# Fitting a Nanobody to a DUF5615 Domain

The surface covered by this nanobody belongs to a bacterial DUF5615 domain-containing protein. At its center, a short, glycine-rich helical stretch runs into a loop, presenting backbone alongside isoleucine and leucine side chains. A helix bearing glutamates, a tyrosine and a glutamine lies on one side, and arginines stand around the edge.

Target sequence: MNRILMDQGLPRGAVRNLSEEGWDVVHTGGIGLSRASDREIINYARQENRIIITLDADFHAILAVENAQTPSVVRIRQEGLKADKLADLIKKIWPRIQAQLETGALVTVTEQSIRVRNIPLMDPD

Starting nanobody sequence: QWQLVESGGGLVQAGGSLRLSCTASGFTFSSRVMGWYRQTAGNEREWVALISTRGNSFYADSVKGRFTISRDNAKNTVYLQMNSLKPEDTAVYYCTAMNPKLADEASAYWGQGTPVTVSS

The two are predicted to dock like this:
């Protein structure tokens, strides 16, 4: 089962669309984290075993600095996607990246490409 | 009709402790993310602590190490143990129940608030 946390920058309608199709998706606004820092959101996702979907580059940067093993983060770099199109994109790409997301990955999605970096980025001690 | 009833607020000296309780009725308690927020006059509500449906606890940096949130699903009650209280903890404390399946803070349930005053 896919366990996902969407941050504030993503349309709430995408959460609803995916949830109606049986995906386990929560939004930061639905769990009291709408004003939480990126590090607080990362901590929540880590402890709740959720993959973060975001528009924001800061999650990748924080996890890189921490040399973290979890959570996986999907950054969407396509602007102007409405809820239906975003949900369709997520459903389309998920089979291609799911195995890496389950073991730990930072993923960047553009109109032209999906880039995946396995985490931790450096060998842990 | 749902209810959230808070108790345990009051006046305490700095360095002291208080335990807040919030008892819920009229909805399925175990399916809610429970939380505590606080508000000082002229400011927006500030989150303090959350406890997930799985029982994992999360804290604002300003209270980490001093406050503990817990839940008892059999009693439909969430608690906030507040230790090492400081004057800046003075606020009205609100219990909240949030449905994680909804993406909207406006759908959250809120208690009436319980005032806490920490004197120096």
């Amino acid at each position: 089962m896919n366990r996902i946390l969407m941050d504030q920058g993503l349309p709430r309608g995408a959460v609803r669309n995916l949830s109606e199709e049986g995906w386990d998706v929560v939004h930061t606004g639905g769990i009291g984290l709408s004003r939480a820092s990126d590090r607080e959101i990362i901590n929540y996702a880590r402890q709740e075993n959720r993959i973060i979907i975001t528009l924001d580059a800061d999650f990748h940067a924080i996890l890189a600095v921490e040399n973290a093993q979890t959570p996986s983060v999907v950054r969407i770099r396509q602007e102007g996607l409405k809820a239906d199109k975003l949900a369709d994109l997520i459903k389309k790409i998920w089979p291609r990246i799911q195995a890496q997301l389950e073991t730990g990955a930072l993923v960047t999605v553009t109109e032209q490409s999906i880039r995946v970096r396995n985490i931790p980025l450096m060998d842990p001690d | 009709q749902w209810q959230l009833v808070e108790s345990g607020g009051g006046l305490v000296q700095a360095g002291g402790s208080l335990r807040l309780s919030c008892t819920a009725s009229g909805f399925t308690f175990s399916s809610r993310v429970m939380g505590w927020y606080r508000q000082t006059a002229g400011n927006e509500r500030e989150w303090v602590a959350l406890i997930s449906t799985r029982g994992n606890s999360f804290y604002a940096d300003s209270v980490k190490g001093r406050f503990t949130i817990s839940r008892d699903n059999a009693k439909n009650t969430v608690y906030l143990q507040m230790n090492s209280l400081k004057p800046e903890d003075t606020a009205v404390y609100y219990c909240t129940a949030m449905n994680p399946k909804l993406a909207d803070e406006a759908s959250a349930y809120w208690g009436q608030g319980t005032p806490v005053t920490v004197s120096s």

Nothing here has been assayed: all structures and effects on binding are a model's predictions. Residues are numbered sequentially along each chain, without an antibody numbering scheme.

The binder meets the target through its framework and two of its complementarity-determining regions, CDR2 and CDR3. Each mutant is made from, and compared with, the best design so far, called the reference. At first this is the starting nanobody.

## 1. Mutant A103S

Carrying A103S, the binder is predicted to bind much like the reference. Ala103, in CDR3, rests against target Arg12 and His27, and its backbone hydrogen-bonds to Arg12. Serine keeps both neighbors and reaches target Val15, while the backbone bond shifts to the backbone of target Gly30. The exchange appears to be an even one, and alanine stays.

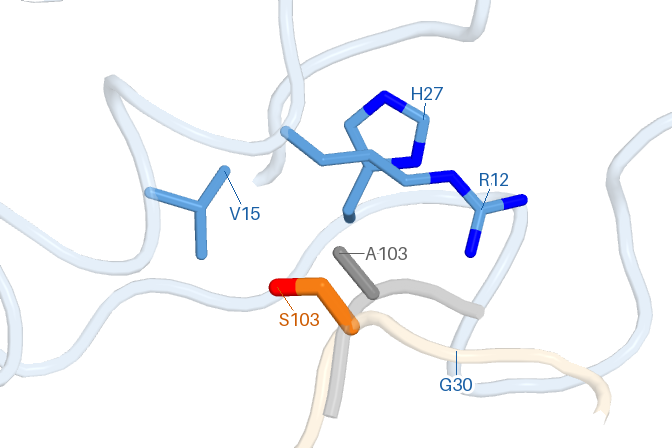
A103S with target Arg12, Val15, His27 and Gly30, showing the old side chain in gray, the new one in orange and the target residues in blue. Throughout, dashed lines are the polar contacts of just the one model drawn; the text counts only contacts that most of the models share.

## 2. Mutant M98L

The M98L variant is computed to be about the same as the reference in binding. Met98, in CDR3, lies against target Ile31, and leucine touches both Ile31 and Gly32. One hydrophobic side chain seems to stand in for another of similar size, with no clear benefit from the added contact. The replacement is not kept.

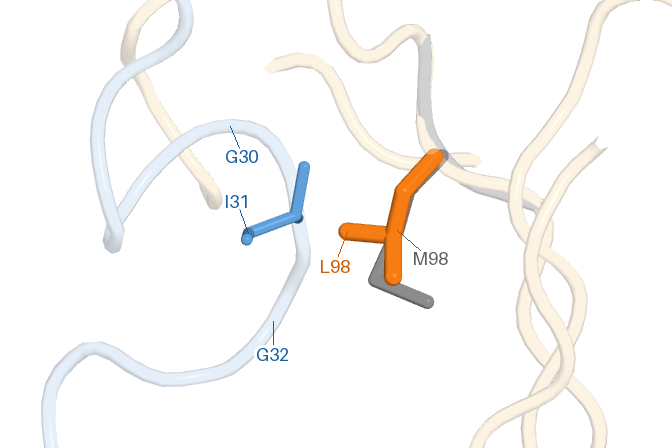
M98L beside target Gly30, Ile31 and Gly32.

## 3. Mutant M34I

Applied to this binder, M34I is predicted to be neutral for binding. Neither methionine nor isoleucine at this CDR1 position makes a lasting contact with the target. Elsewhere, binder Leu50 gains a contact with target Tyr44, to no evident advantage, and the reference is unchanged.

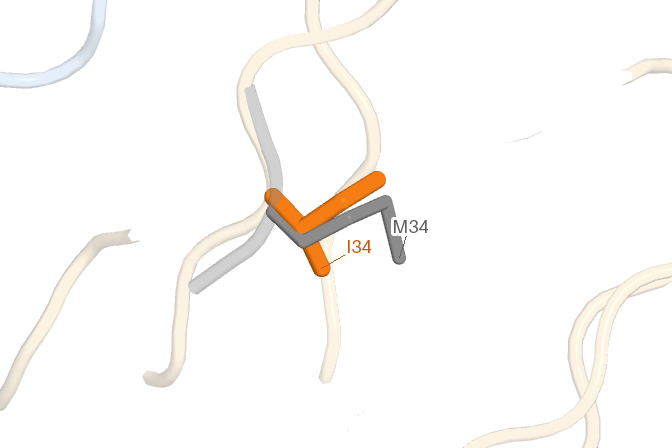
M34I, with no target residue near enough to be drawn.

## 4. Mutant F58R

When F58R is introduced into the reference, predicted binding declines sharply. Phe58, in CDR2, lays its ring against Tyr44, Gln47 and Glu48 on the target's flanking helix. The mutant cannot be placed reliably on the target, so its contacts are unknown. Although arginine could in principle pair with Glu48, a flexible, charged chain is probably a poor substitute for the broad aromatic face. Phe58 is retained.

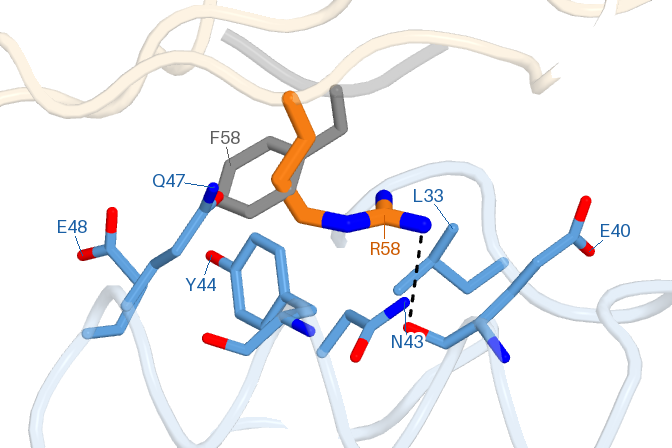
F58R among target Leu33, Glu40, Asn43, Tyr44, Gln47 and Glu48.

## 5. Mutant S52G

The modelled interaction of the S52G variant loses a great deal of strength against the reference. Ser52, in CDR2, forms a hydrogen bond with target Glu48. Glycine has no hydroxyl to offer the carboxylate, and it also makes the backbone more flexible. Either change could be responsible, and there is no dependable structure of the mutant complex to help separate them. Serine stays.

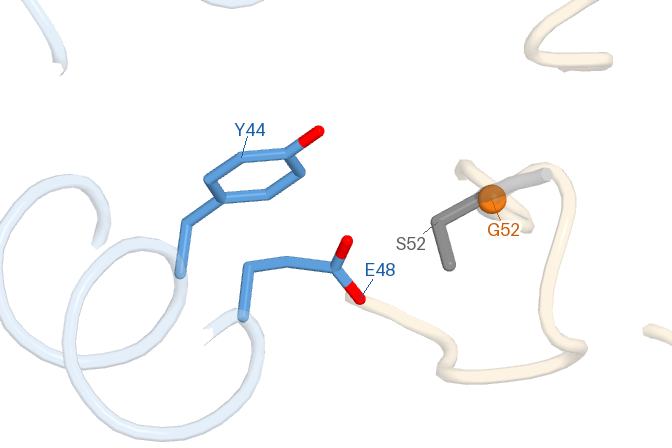
S52G laid onto the reference's pose, with target Tyr44 and Glu48.

## 6. Mutant P100H

As far as predicted binding goes, P100H is detrimental. Pro100, in CDR3, only grazes target Val25, Val26, Gly30 and Ile31, and the histidine mutant has no well-defined position on the target. Such light contacts hardly explain the loss. Proline restricts the backbone and may hold the loop in a useful shape, or the larger histidine may lack room. The replacement is discarded.

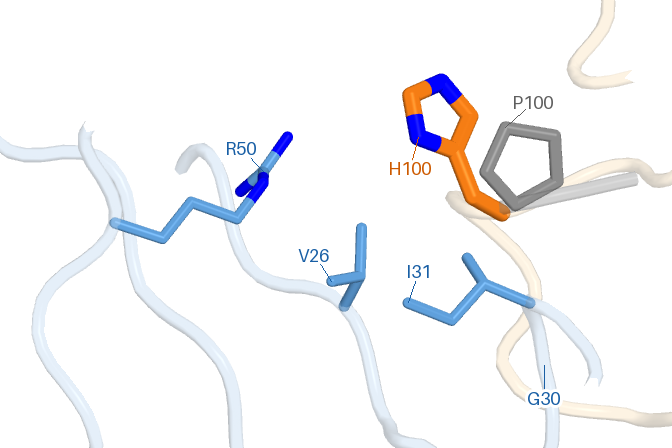
P100H near target Val26, Gly30, Ile31 and Arg50.

## 7. Mutant L50D

Carrying L50D, the binder is expected to bind far worse than the reference. Leu50, in CDR2, makes a hydrophobic contact with target Leu33, while the contacts of aspartate cannot be assigned with confidence. A likely cause is the cost of stripping water from a carboxylate beside a nonpolar side chain that offers no compensating charge. The reference stands.

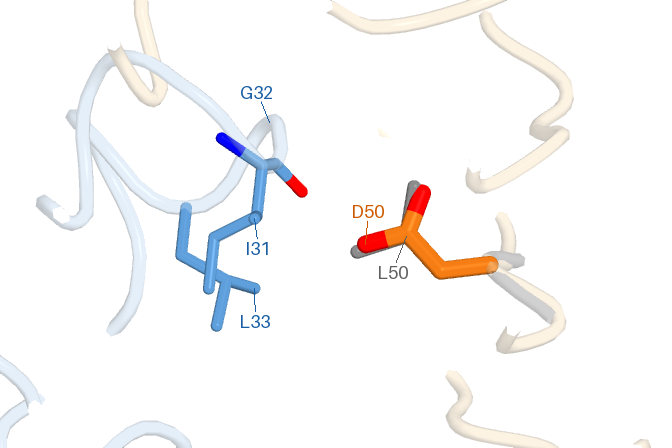
L50D laid onto the reference's pose, with target Ile31, Gly32 and Leu33.

## 8. Mutant L102R

The L102R variant is predicted to be a weaker binder than the reference. Leu102, in CDR3, merely brushes target Gly30, and the arrangement of the mutant complex is uncertain, so the contacts leave the result unexplained. One possibility is that a positive charge is unwelcome in a loop that passes target Arg12. Leucine is kept.

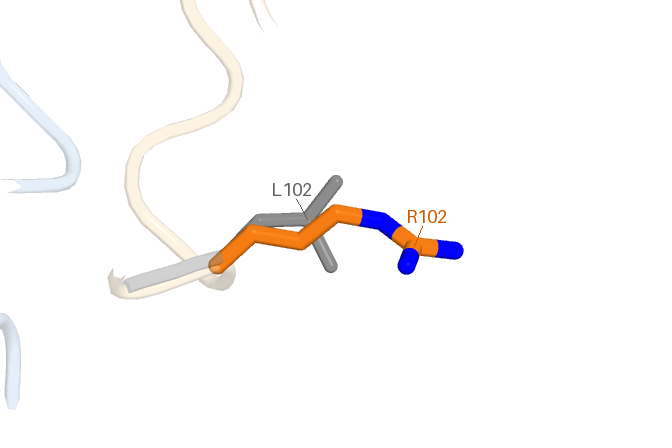
L102R, with no target residue within drawing distance.

## 9. Mutant M98I

Applied to this binder, M98I is predicted to be strongly detrimental to binding. Where Met98 meets target Ile31, isoleucine yields no trustworthy bound structure. Leucine has the same atoms and is tolerated, which points to shape as the difficulty. Isoleucine branches at the beta carbon, next to the backbone, and may crowd its neighbors or disturb the base of CDR3. It is not carried forward.

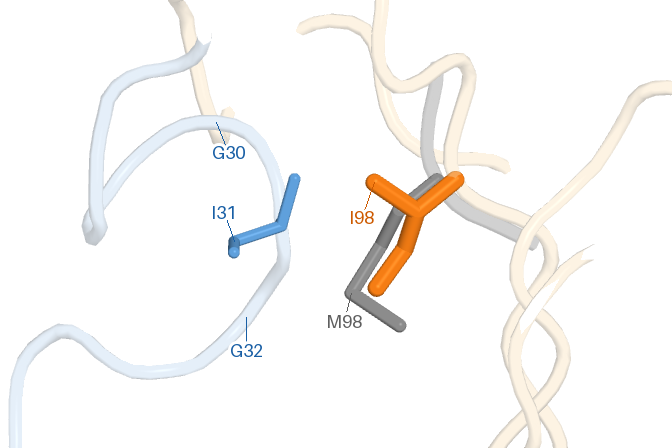
M98I beside target Gly30, Ile31 and Gly32.

## 10. Mutant M98G

When M98G is introduced into the reference, computed binding declines. Glycine removes the side chain that touches target Ile31, and how the mutant sits on the target is unresolved. An unfilled space or a looser CDR3 could account for the loss. Glycine is also rejected, though its smaller penalty suggests that an ill-fitting side chain such as isoleucine can cost more than an absent one.

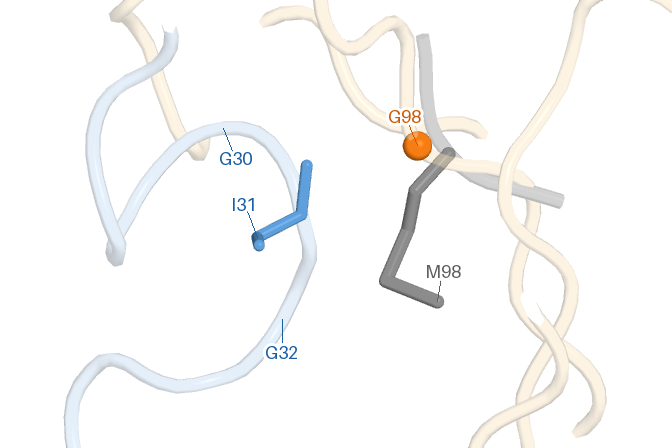
M98G with target Gly30, Ile31 and Gly32.

## 11. Mutant P100L

The interaction made by the P100L variant is predicted to be far weaker than that of the reference. Proline's glancing contacts, including those with target Val26 and Ile31, give way to a complex that cannot be modelled with confidence. Since polar histidine and nonpolar leucine both fare badly, proline's compactness or rigidity probably matters more than its hydrophobicity. Pro100 remains.

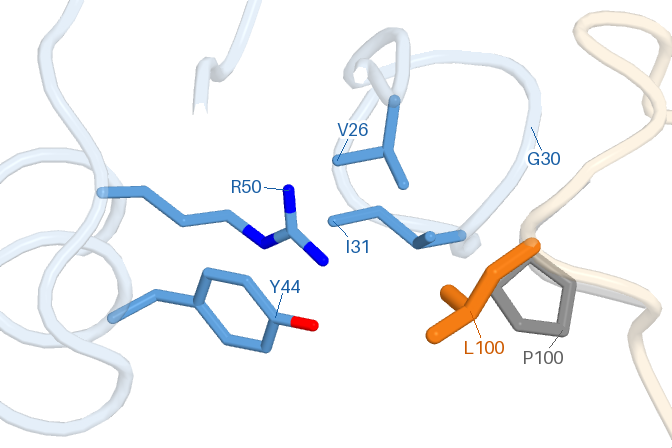
P100L near target Val26, Gly30, Ile31, Tyr44 and Arg50.

## 12. Mutant A103L

For binding to the target, A103L is computed to be detrimental. Alanine fits against target Arg12 and His27 with just a methyl group, and the leucine mutant has no reliable placement. Together with the tolerance for serine, this suggests a shallow site with room only for a small side chain. Alanine is again retained.

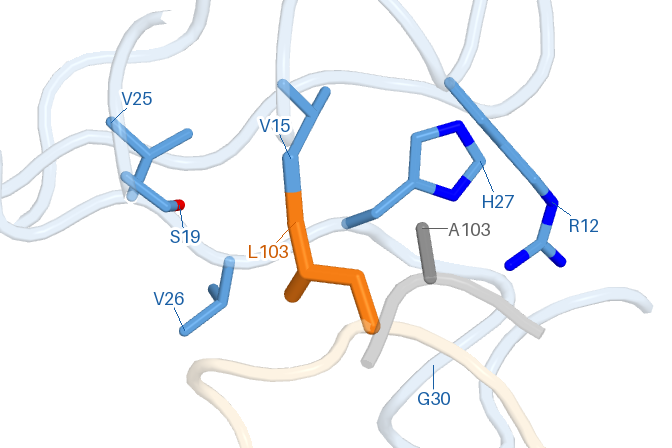
A103L among target Arg12, Val15, Ser19, Val25, Val26, His27 and Gly30.

## 13. Mutant D104T

Carrying D104T, the binder is predicted to bind about as well as the reference. Asp104, in CDR3, lies against target Arg12 and forms a salt bridge with it. Threonine gives up the charge and only skims target Arg12, Gly29 and Gly30. The bridge therefore seems to contribute little, as is common when water competes for both charges. With nothing gained, aspartate stays.

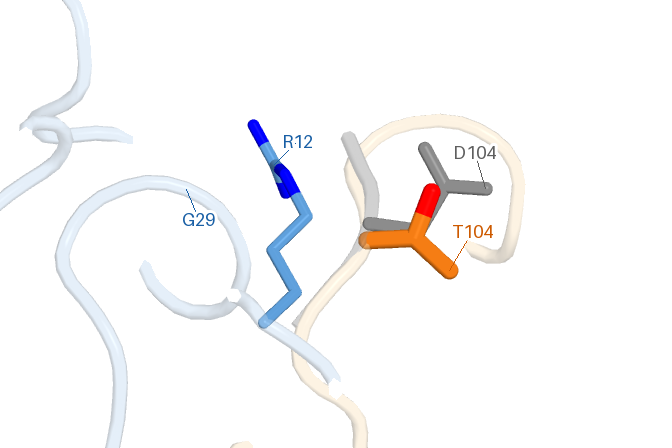
D104T beside target Arg12 and Gly29.

## 14. Mutant D104Y

The D104Y variant is expected to be a much weaker binder than the reference. Tyrosine cannot keep the salt bridge with target Arg12, and its own contacts are undetermined. Threonine loses that bridge without a clear penalty, so the likelier cause is the bulky ring, which may crowd the target or reshape CDR3. The replacement is set aside.

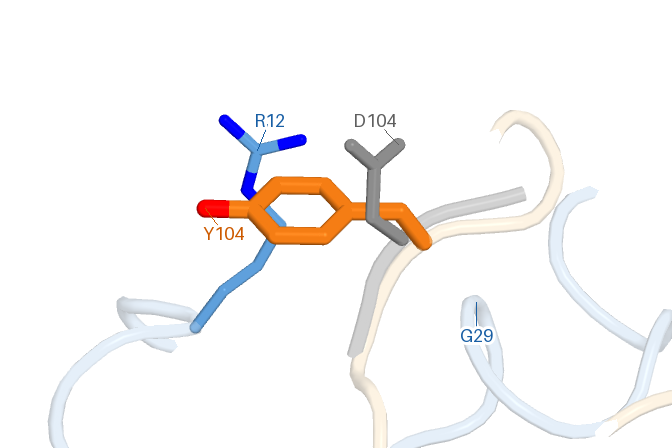
D104Y beside target Arg12 and Gly29.

## 15. Mutant M98F

Applied to this binder, M98F is predicted to be highly beneficial for binding. Methionine contacts only target Ile31, whereas phenylalanine spreads across Gly30, Ile31 and Gly32. Binder Arg54 also gains a contact with target Arg3.

Glycines leave the target's backbone accessible, and a flat ring is well suited to lie against it. Phenylalanine seems to supply a breadth that methionine and leucine lack, while avoiding the beta branch of isoleucine. The M98F mutant becomes the reference.

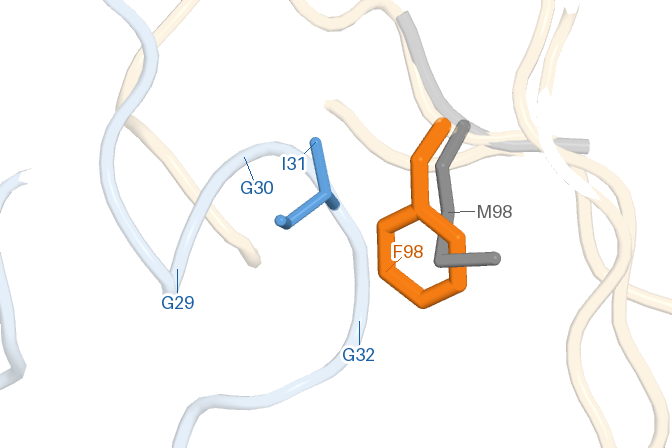
M98F with target Gly29, Gly30, Ile31 and Gly32.

## 16. Mutant L50V

When L50V is introduced into the reference, which now carries Phe98, predicted binding improves. In this background Leu50 touches target Gly32 and Leu33, and the shorter valine keeps only Gly32. The gains appear in the binder's framework: Trp47 adds a contact with target Ala36 and a hydrogen bond to target Glu40, and Asp61 makes a backbone hydrogen bond to the same glutamate.

A smaller side chain may let the framework settle closer, and valine, unlike aspartate, keeps the position nonpolar. The design with both M98F and L50V becomes the reference.

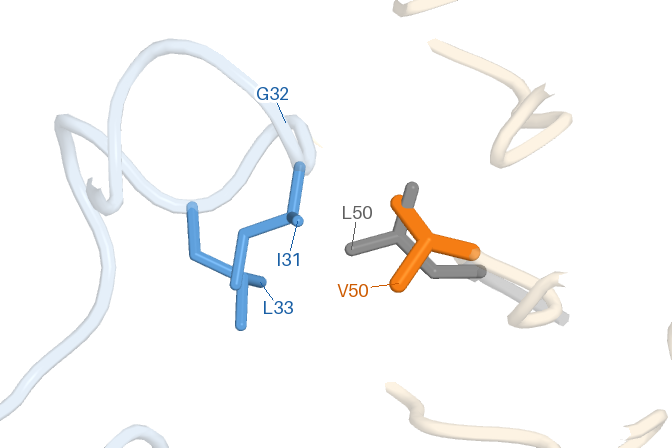
L50V beside target Ile31, Gly32 and Leu33.

## 17. Mutant D104E

The modelled interaction of the D104E variant keeps about the strength of the reference. In the current reference, Asp104 has only marginal contact with target Arg12 and Gly29. Glutamate, longer by a methylene group, reaches Arg12 and forms a salt bridge. Gaining this bridge seems to matter as little as losing it does in D104T, and the replacement is not adopted.

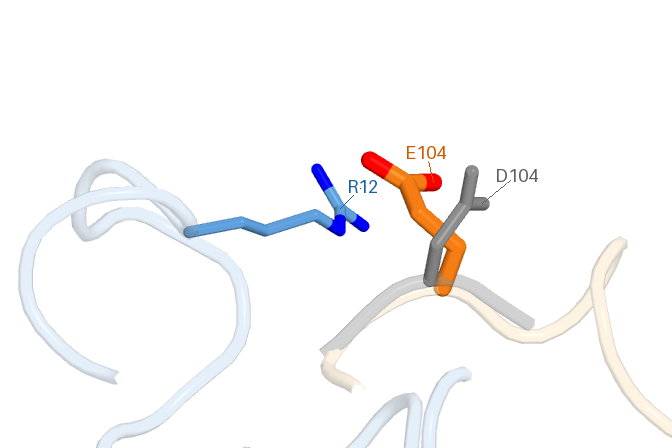
D104E with target Arg12.

## 18. Mutant N56Y

As far as binding the target goes, N56Y is predicted to be detrimental. Asn56, in CDR2, hydrogen-bonds to target Glu48 and to the backbone of target Gln47. Tyrosine leans against Gln47 but makes neither bond, and binder Phe58 loses its contact with Glu48. The ring apparently cannot make up for the small amide's polar interactions, so asparagine stays.

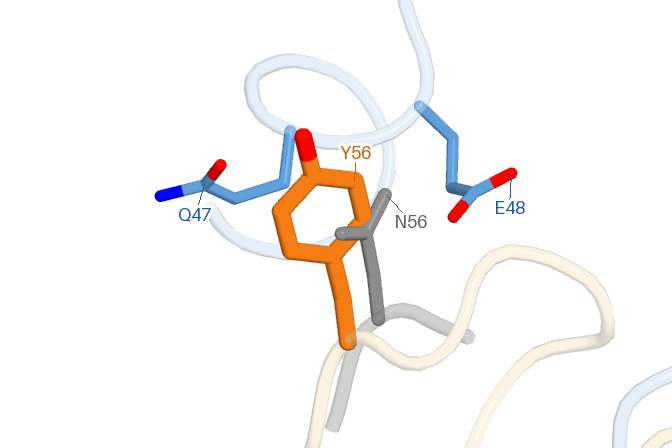
N56Y beside target Gln47 and Glu48.

## What the target asks of a binder

The best design carries L50V and M98F. It is predicted to bind far better than the starting nanobody, and its interface is modelled with confidence.

Final nanobody sequence: QWQLVESGGGLVQAGGSLRLSCTASGFTFSSRVMGWYRQTAGNEREWVAVISTRGNSFYADSVKGRFTISRDNAKNTVYLQMNSLKPEDTAVYYCTAFNPKLADEASAYWGQGTPVTVSS

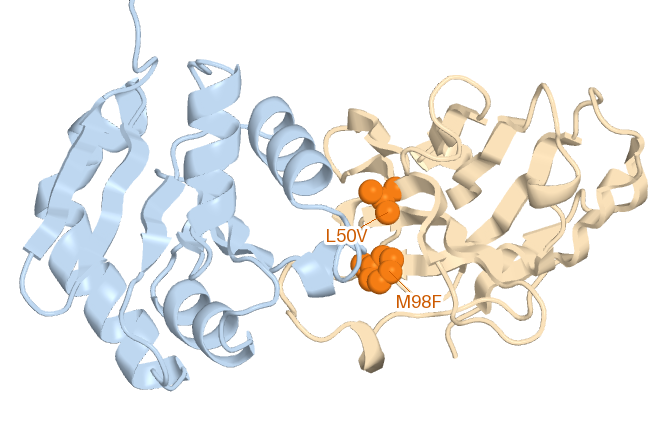
The whole final complex, with the target in pale blue, the binder in pale orange and the side chains changed by L50V and M98F as orange spheres.

At the center of the site, the predictions favor nonpolar side chains of the right shape. Binder position 98 does best with a phenylalanine ring over target Gly30, Ile31 and Gly32, and poorly with isoleucine or glycine. With that ring present, position 50 favors valine over leucine. Aspartate at position 50, tried in the starting design, is strongly disfavored.

Along the target's flanking helix, the predictions favor keeping the binder's aromatic Phe58 and its small, polar Ser52 and Asn56, both of which hydrogen-bond to target Glu48. The framework extends the interface, with binder Tyr37 meeting target Gly32, binder Glu44 and Arg45 meeting target Arg35, and binder Trp47 and Asp61 meeting target Glu40, although no mutant tests these positions.

In the rest of CDR3, the predictions favor proline at 100, leucine over arginine at 102, and a small residue at 103. Position 104 accepts aspartate, glutamate or threonine, with no evident need for a salt bridge to target Arg12. The replacements to avoid are those that add much bulk at binder positions 56, 100, 103 or 104, remove the hydroxyl at 52, or put a charge in place of the hydrophobic side chains at 50, 58 and 102.